# Mutating a minibinder against a uracil DNA glycosylase superfamily protein

The target is a uracil DNA glycosylase superfamily protein from Eubacteriales.

Target sequence: MPNNAYENLRNHHKPDNVEVLFVGESRPQGGTFFYQGDSALYRETKKAFDEFFKEDIFTVNRFKNWNCWLYDISENPVNGLGDHERKAEIHLNIPKLIDTIETLNPKTIIVCKKKFVEPEIRNSSIMDNYCESESIFFLPFPGQGNQRKYRESLVKALGGISFCLD

Starting binder sequence: NLRERFRELMERAEELFEQTQSQDFEANPERDAELDAQLEAVLEELLALGEQGAGEFDPEQVETLADFYEGFEGEEAAEEFLRRAA

The two are predicted to dock like this:
Amino acid sequence: MPNNAYENLRNHHKPDNVEVLFVGESRPQGGTFFYQGDSALYRETKKAFDEFFKEDIFTVNRFKNWNCWLYDISENPVNGLGDHERKAEIHLNIPKLIDTIETLNPKTIIVCKKKFVEPEIRNSSIMDNYCESESIFFLPFPGQGNQRKYRESLVKALGGISFCLD
Amino acid sequence: NLRERFRELMERAEELFEQTQSQDFEANPERDAELDAQLEAVLEELLALGEQGAGEFDPEQVETLADFYEGFEGEEAAEEFLRRAA
Repeated sequence: MPNNAYENLRNHHKPDNVEVLFVGESRPQGGTFFYQGDSALYRETKKAFDEFFKEDIFTVNRFKNWNCWLYDISENPVNGLGDHERKAEIHLNIPKLIDTIETLNPKTIIVCKKKFVEPEIRNSSIMDNYCESESIFFLPFPGQGNQRKYRESLVKALGGISFCLD
Repeated sequence: NLRERFRELMERAEELFEQTQSQDFEANPERDAELDAQLEAVLEELLALGEQGAGEFDPEQVETLADFYEGFEGEEAAEEFLRRAA
């Protein structure tokens, strides 16, 4: 699938008012994608939402209806790059993330990866308007054994959010 | 030895992770929960190895363990492990 098709799918699921912004690093290189319902991030996010609501409720359409949107810092996969190149790609795209957050003005930001991403955000102007553990949360990426920690951390963060359930 | 045990546990973790990626978790929730629990148990054993002898691991193993400490116990625990492993 060409890169613009993934972004078209992401934008198709963008709510008119993004109240909860999920921030990922990039889409996986292998052709899975959150908005296709087949990525590790999708699987673990669905499990966390279903646990929080105590029912099998999560879909990408409901995610949109809850005013949630996933933004990836890099439009290109970075998981095949070495650490230096990966860190550099993240750094290069932080100004665009800042502009996106300023435009969307979300009430809550959930960062779905710590390594390389968290330090960049903490050292940016994003923290001027968001308070850690109240309106911005830093979660480990749900891969390679961090799945449970991601889910527990996300459920805790969701507990502070007033969802539009209609 | 701890290096060999580390490699055995990492191989097991990789096998379990591949199984979580290859199965339809919505169709098989009991299987998915079982895989998740098994993977968690393996990772807890890896952290226990880190407690036993932080200085016994090679640099690549140290980096991997630090990532697990960060995910399971947070950034401060990962930094403390790295100091012990230095």

All structures and binding outcomes here are computer predictions, not measurements.

Candidate 1. Consider Gln21 to Leu, in the binder's first helix, where glutamine grazes the target's Ala40 and Arg43. The mutation is predicted to worsen binding, and no reliable bound structure emerges. A polar group may suit the neighbourhood of arginine better than a hydrocarbon does.

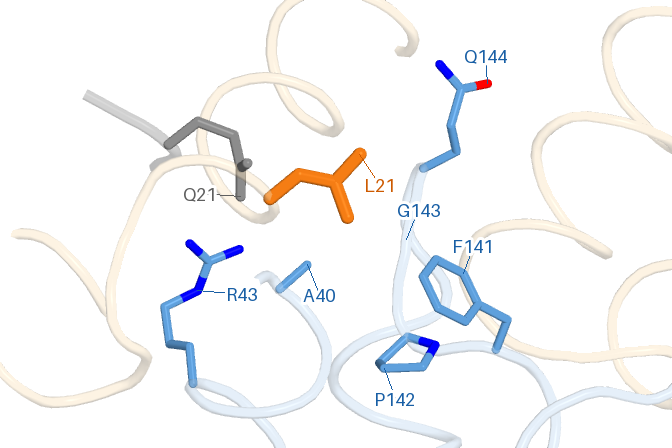
Gln21 to Leu, overlaid on the parent's pose near target Ala40 and Arg43, with the old side chain gray, the new one orange and target residues blue. Only one of the repeated predictions is pictured each time, with dashes for its possible hydrogen bonds; the text follows the consensus of the predictions, so the two can differ.

Candidate 2. Asp67 to Glu lengthens an acid in the binder's third helix that lightly brushes the target's Lys115 and Asn146. This variant is a weaker predicted binder than the parent sequence, and its placement is uncertain. The charge is unchanged, so side-chain length probably matters here.

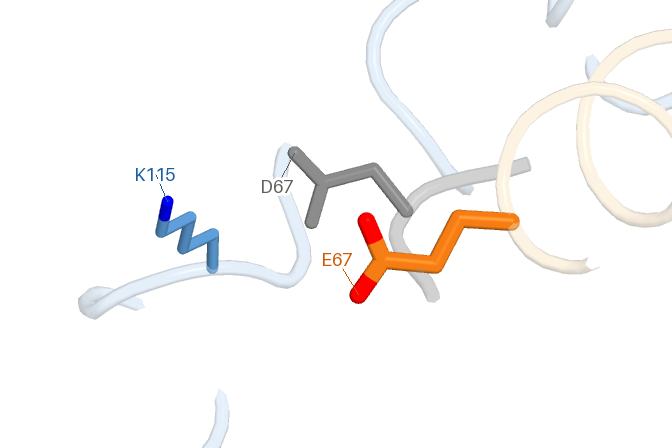
Asp67 to Glu beside target Lys115.

Candidate 3. Phe17 to Trp enlarges a first-helix ring that rests on the target's Gly143. The takeaway is that predicted binding improves. Tryptophan keeps that contact and reaches the target's Ala40, while binder Asp67 and Phe72 settle against target Lys115 and Lys149. Small target residues plausibly leave room for the added nonpolar surface. Trp17 joins the parent sequence.

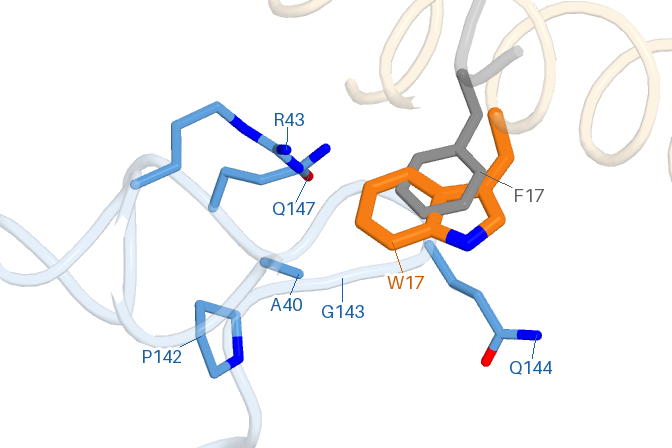
Phe17 to Trp near target Ala40 and Gly143.

Candidate 4. Leu43 to Ile reshapes a second-helix side chain lying against the target's Gly145. The model reports essentially unaltered binding. Isoleucine still covers the glycine. Elsewhere, new salt bridges to the target's Arg43 and Lys114 may offset the loss of one to Lys115. Leucine is retained.

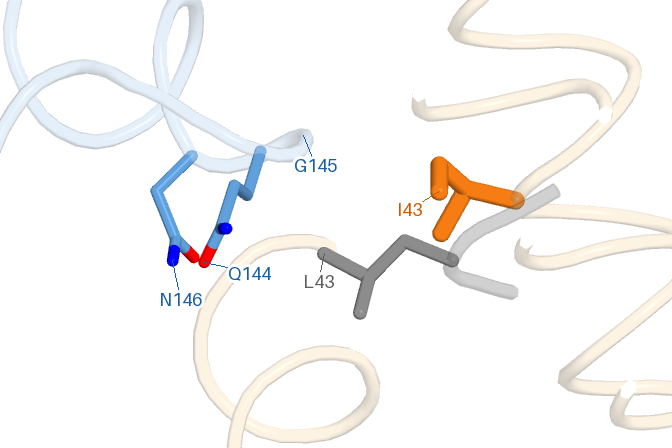
Leu43 to Ile beside target Gly145.

Candidate 5. Phe68 to Ala removes a third-helix ring that leans on the target's Gln144. We would expect binding far weaker than the parent sequence's. The model cannot dock the variant convincingly, perhaps because a methyl group leaves empty the space the ring filled.

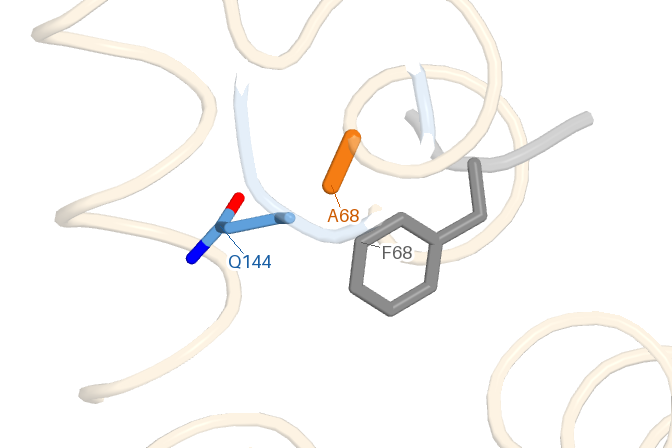
Phe68 to Ala, overlaid on the parent's pose beside target Gln144.

Candidate 6. Asp36 to Leu removes a second-helix charge that pairs with the target's Arg151 but also sits near its like-charged Glu44. Per the model, this probably impairs recognition severely, and no dependable complex results. The salt bridge seems worth more than any relief from repulsion.

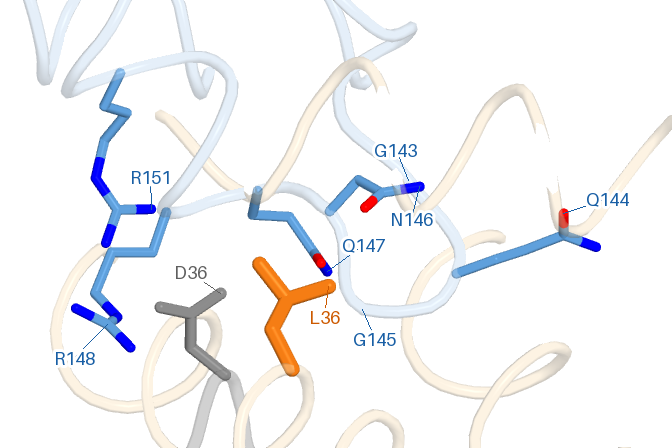
Asp36 to Leu, overlaid on the parent's pose near target Gln147, Arg148 and Arg151.

Candidate 7. Consider Phe68 to Gln, which puts an amide in place of the binder's ring against target Gln144. It is predicted to worsen binding greatly, leaving the binding mode unresolved. Hydrogen-bonding capacity apparently cannot replace a broad, flat face.

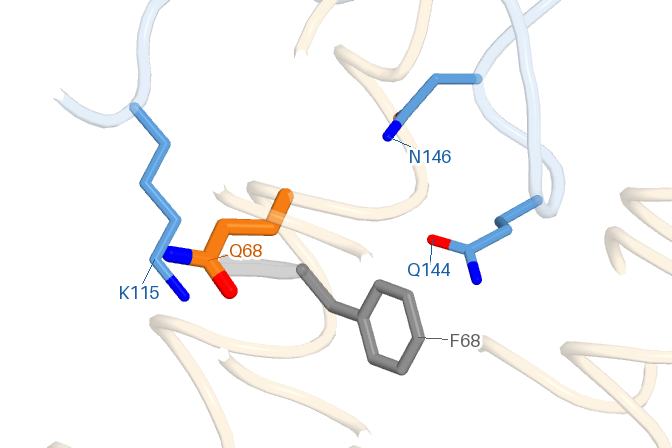
Phe68 to Gln, overlaid on the parent's pose near target Lys115, Gln144 and Asn146.

Candidate 8. Phe25 to Leu alters a binder loop residue that lies across the target's helical Arg43, Lys46 and Lys47. This variant is a much weaker predicted binder than the parent sequence, with no trustworthy placement. An aromatic ring can cover the hydrocarbon stems of basic residues and attract their charges, which leucine probably does less well.

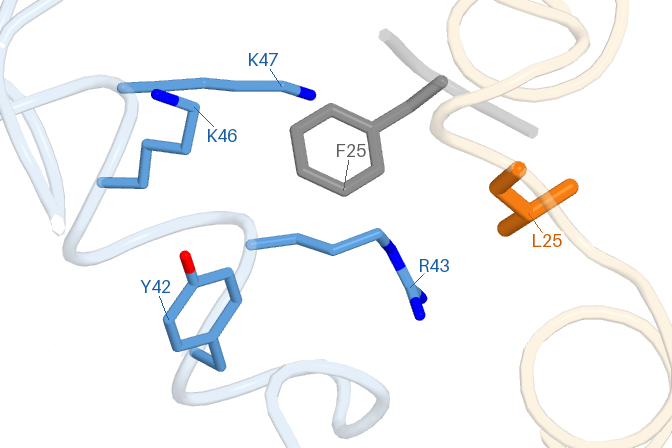
Phe25 to Leu near target Tyr42, Arg43, Lys46 and Lys47.

Candidate 9. Asp67 to Trp replaces a binder acid that now touches the target's Lys115 and forms a salt bridge with it. The takeaway is that predicted binding deteriorates. Tryptophan contacts both Lys115 and the target's Phe141, but the bridge is gone, and binder Glu70 no longer rests on target Lys114. Together with the glutamate result, this suggests a preference for a short acid.

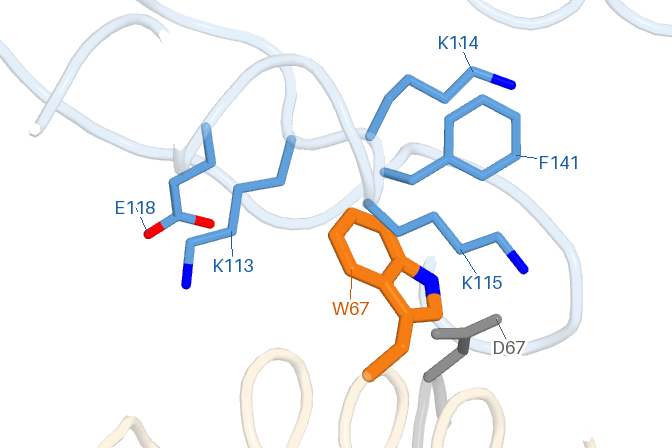
Asp67 to Trp near target Lys114, Lys115 and Phe141.

Candidate 10. Glu40 to Gln neutralizes a second-helix residue that forms a salt bridge with the target's Arg148. The model reports little change in binding. Glutamine lies against the arginine, and binder Asp36 takes over the ion pair, which may compensate. The parent sequence keeps Glu40.

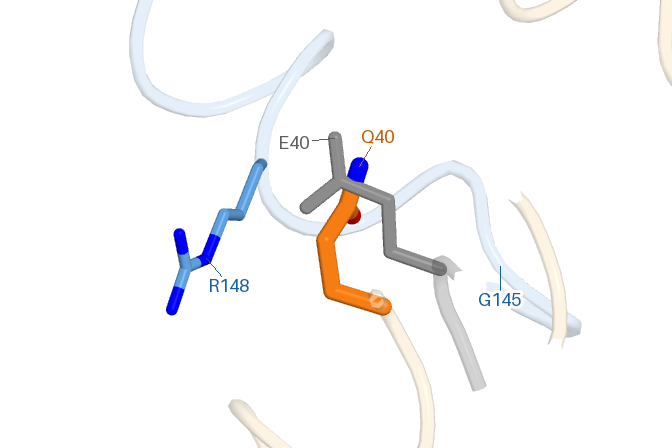
Glu40 to Gln near target Gly145 and Arg148.

Candidate 11. Phe68 to Leu offers the target's Gln144 an aliphatic side chain in place of the binder's ring. We would expect binding far below the parent sequence's, and the model finds no credible arrangement. Since alanine and glutamine fare similarly, the ring's size or shape seems important, whether for touching the target or for bracing the binder.

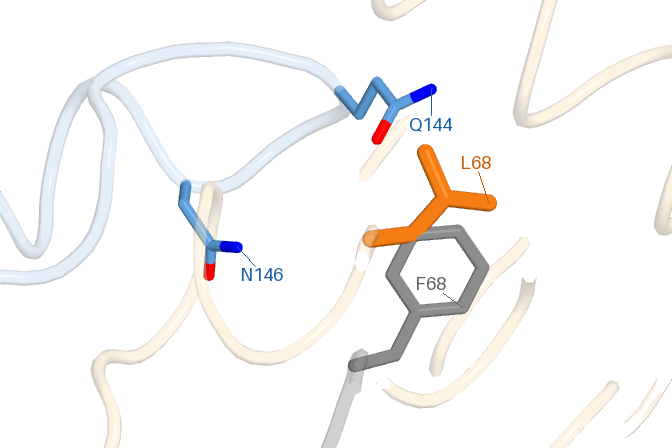
Phe68 to Leu, overlaid on the parent's pose near target Gln144 and Asn146.

Candidate 12. Leu39 to Gln changes a second-helix residue in only marginal contact with the target's Gly145 and Gln147. Per the model, this probably enhances recognition. The new amide hydrogen-bonds to Gln147, and binder Trp17 extends its contacts to target Phe141 and Gln144. A polar partner likely suits this glutamine-bearing stretch better than leucine does. Gln39 is carried forward.

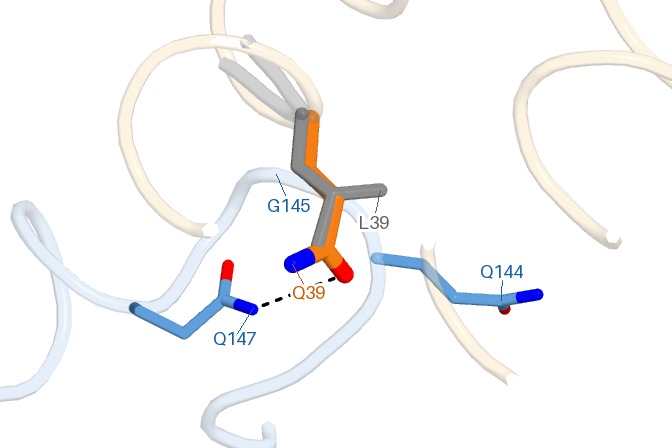
Leu39 to Gln near target Gln144, Gly145 and Gln147.

Candidate 13. Consider Ala13 to Met, at a first-helix position with no consistent target contact. The mutation is predicted to improve binding. Methionine reaches the target's Gln144, and binder Gln39 gains a hydrogen bond to that residue's backbone. The long, flexible side chain probably fills a gap beside the target loop. Met13 enters the parent sequence.

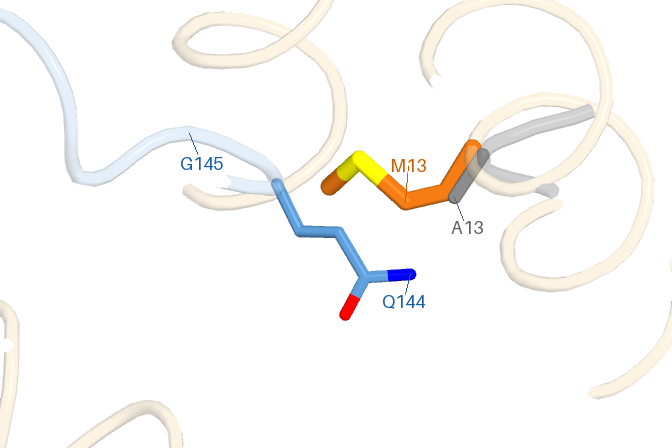
Ala13 to Met near target Gln144 and Gly145.

Candidate 14. Trp17 to Met removes the binder ring that spans the target's Ala40, Phe141, Gly143 and Gln144. This variant is about equal to the parent sequence in predicted binding. Methionine keeps only the Gln144 contact, while binder Phe68 regains contact with the same residue. The contacts do not fully explain this tolerance, but the indole appears replaceable in this background. Trp17 stays.

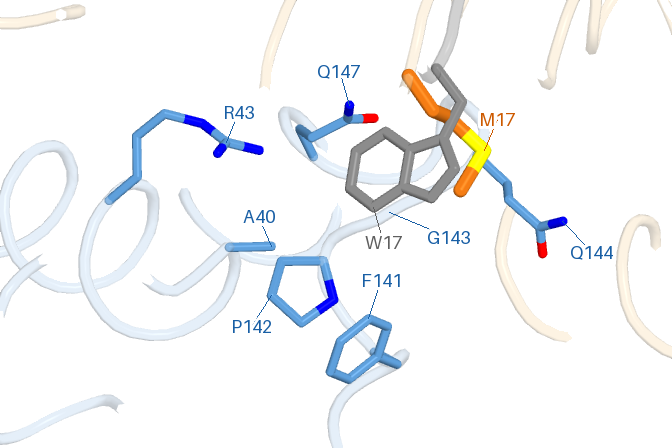
Trp17 to Met near target Ala40, Phe141, Gly143 and Gln144.

Candidate 15. Thr20 to Gln lengthens a first-helix residue that only skims the target's Arg43. The takeaway is that predicted binding improves. Glutamine lies along Arg43 and hydrogen-bonds to both it and the target's Gln147, while binder Gln21 also bonds to Arg43. The extra reach plausibly lets one amide link the two target residues. Gln20 is adopted.

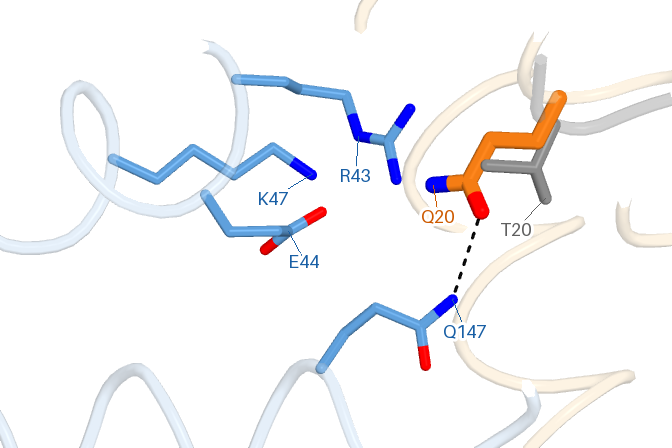
Thr20 to Gln near target Arg43 and Gln147.

Candidate 16. Leu43 to Ile returns, now in a parent sequence carrying Met13, Gln20 and Gln39, with the leucine still against the target's Gly145. The model reports greatly impaired binding. Isoleucine keeps the glycine contact, but despite some new polar contacts, binder Gln20 loses its hydrogen bond to target Arg43, and binder Asp67 and Glu70 lose their packing against target Lys115 and Lys114. The more closely fitted interface may no longer absorb a change in branching that was harmless earlier. Leucine remains.

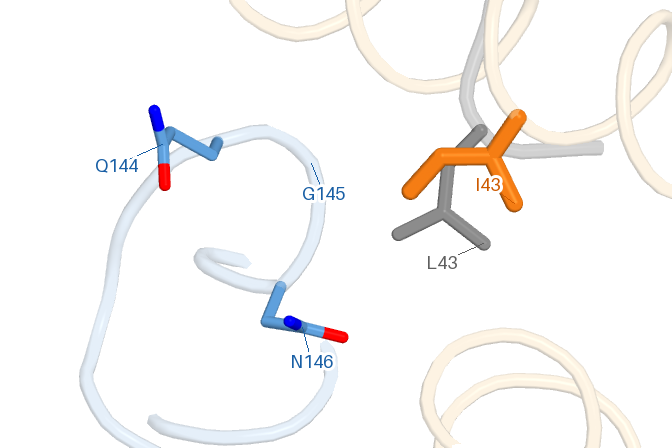
Leu43 to Ile near target Gln144, Gly145 and Asn146.

Candidate 17. Glu75 to Lys reverses a fourth-helix charge that lies near the target's like-charged Glu118. We would expect binding on par with the parent sequence's. Lysine ends up near the target's Arg122, apparently trading one repulsion for another, and is not kept.

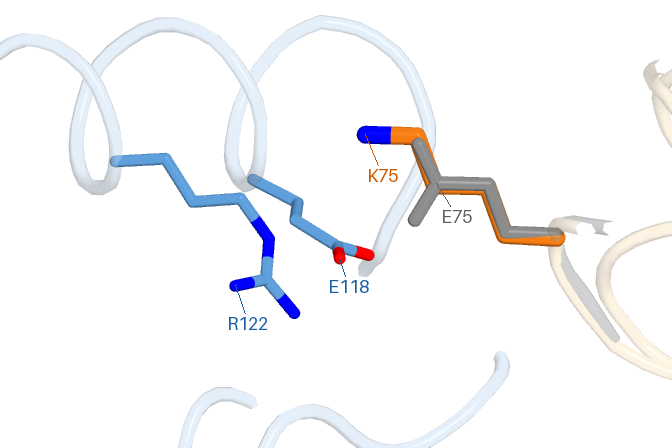
Glu75 to Lys near target Glu118 and Arg122.

The best design overall is candidate 15, which combines Ala13 to Met, Phe17 to Trp, Thr20 to Gln and Leu39 to Gln. It is predicted to bind far better than the starting sequence, and its interface is modelled with confidence.

Final binder sequence: NLRERFRELMERMEELWEQQQSQDFEANPERDAELDAQQEAVLEELLALGEQGAGEFDPEQVETLADFYEGFEGEEAAEEFLRRAA

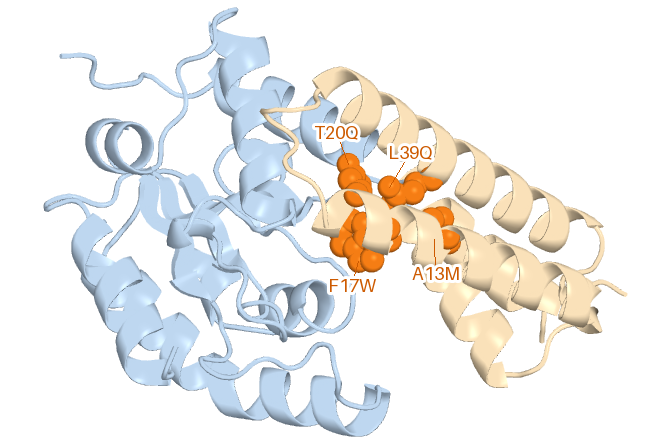
The final complex, with the target pale blue, the binder pale orange and side chains that differ from the start shown as orange spheres.

The predictions favor a binder that covers the target's loop from Phe141 to Gly145 with sizeable nonpolar side chains: methionine at binder position 13, tryptophan or methionine at 17, and leucine at 43. Around that patch they favor glutamines at binder positions 20, 21 and 39, which hydrogen-bond with the target's Arg43, Gln147 and Gln144 backbone. The target's basic residues are best met by binder Phe25, against Arg43 and Lys46, and by binder Asp36 and Asp67, paired with Arg151 and Lys115. Binder Phe68 appears essential, although it makes no steady target contact in the final model.

The mutations to avoid, on these predictions, are those that remove the binder's rings at 25 or 68, put leucine at 21 or 36, enlarge Asp67, or place isoleucine at 43 in the refined interface. The charges at binder positions 40 and 75 seem to matter little.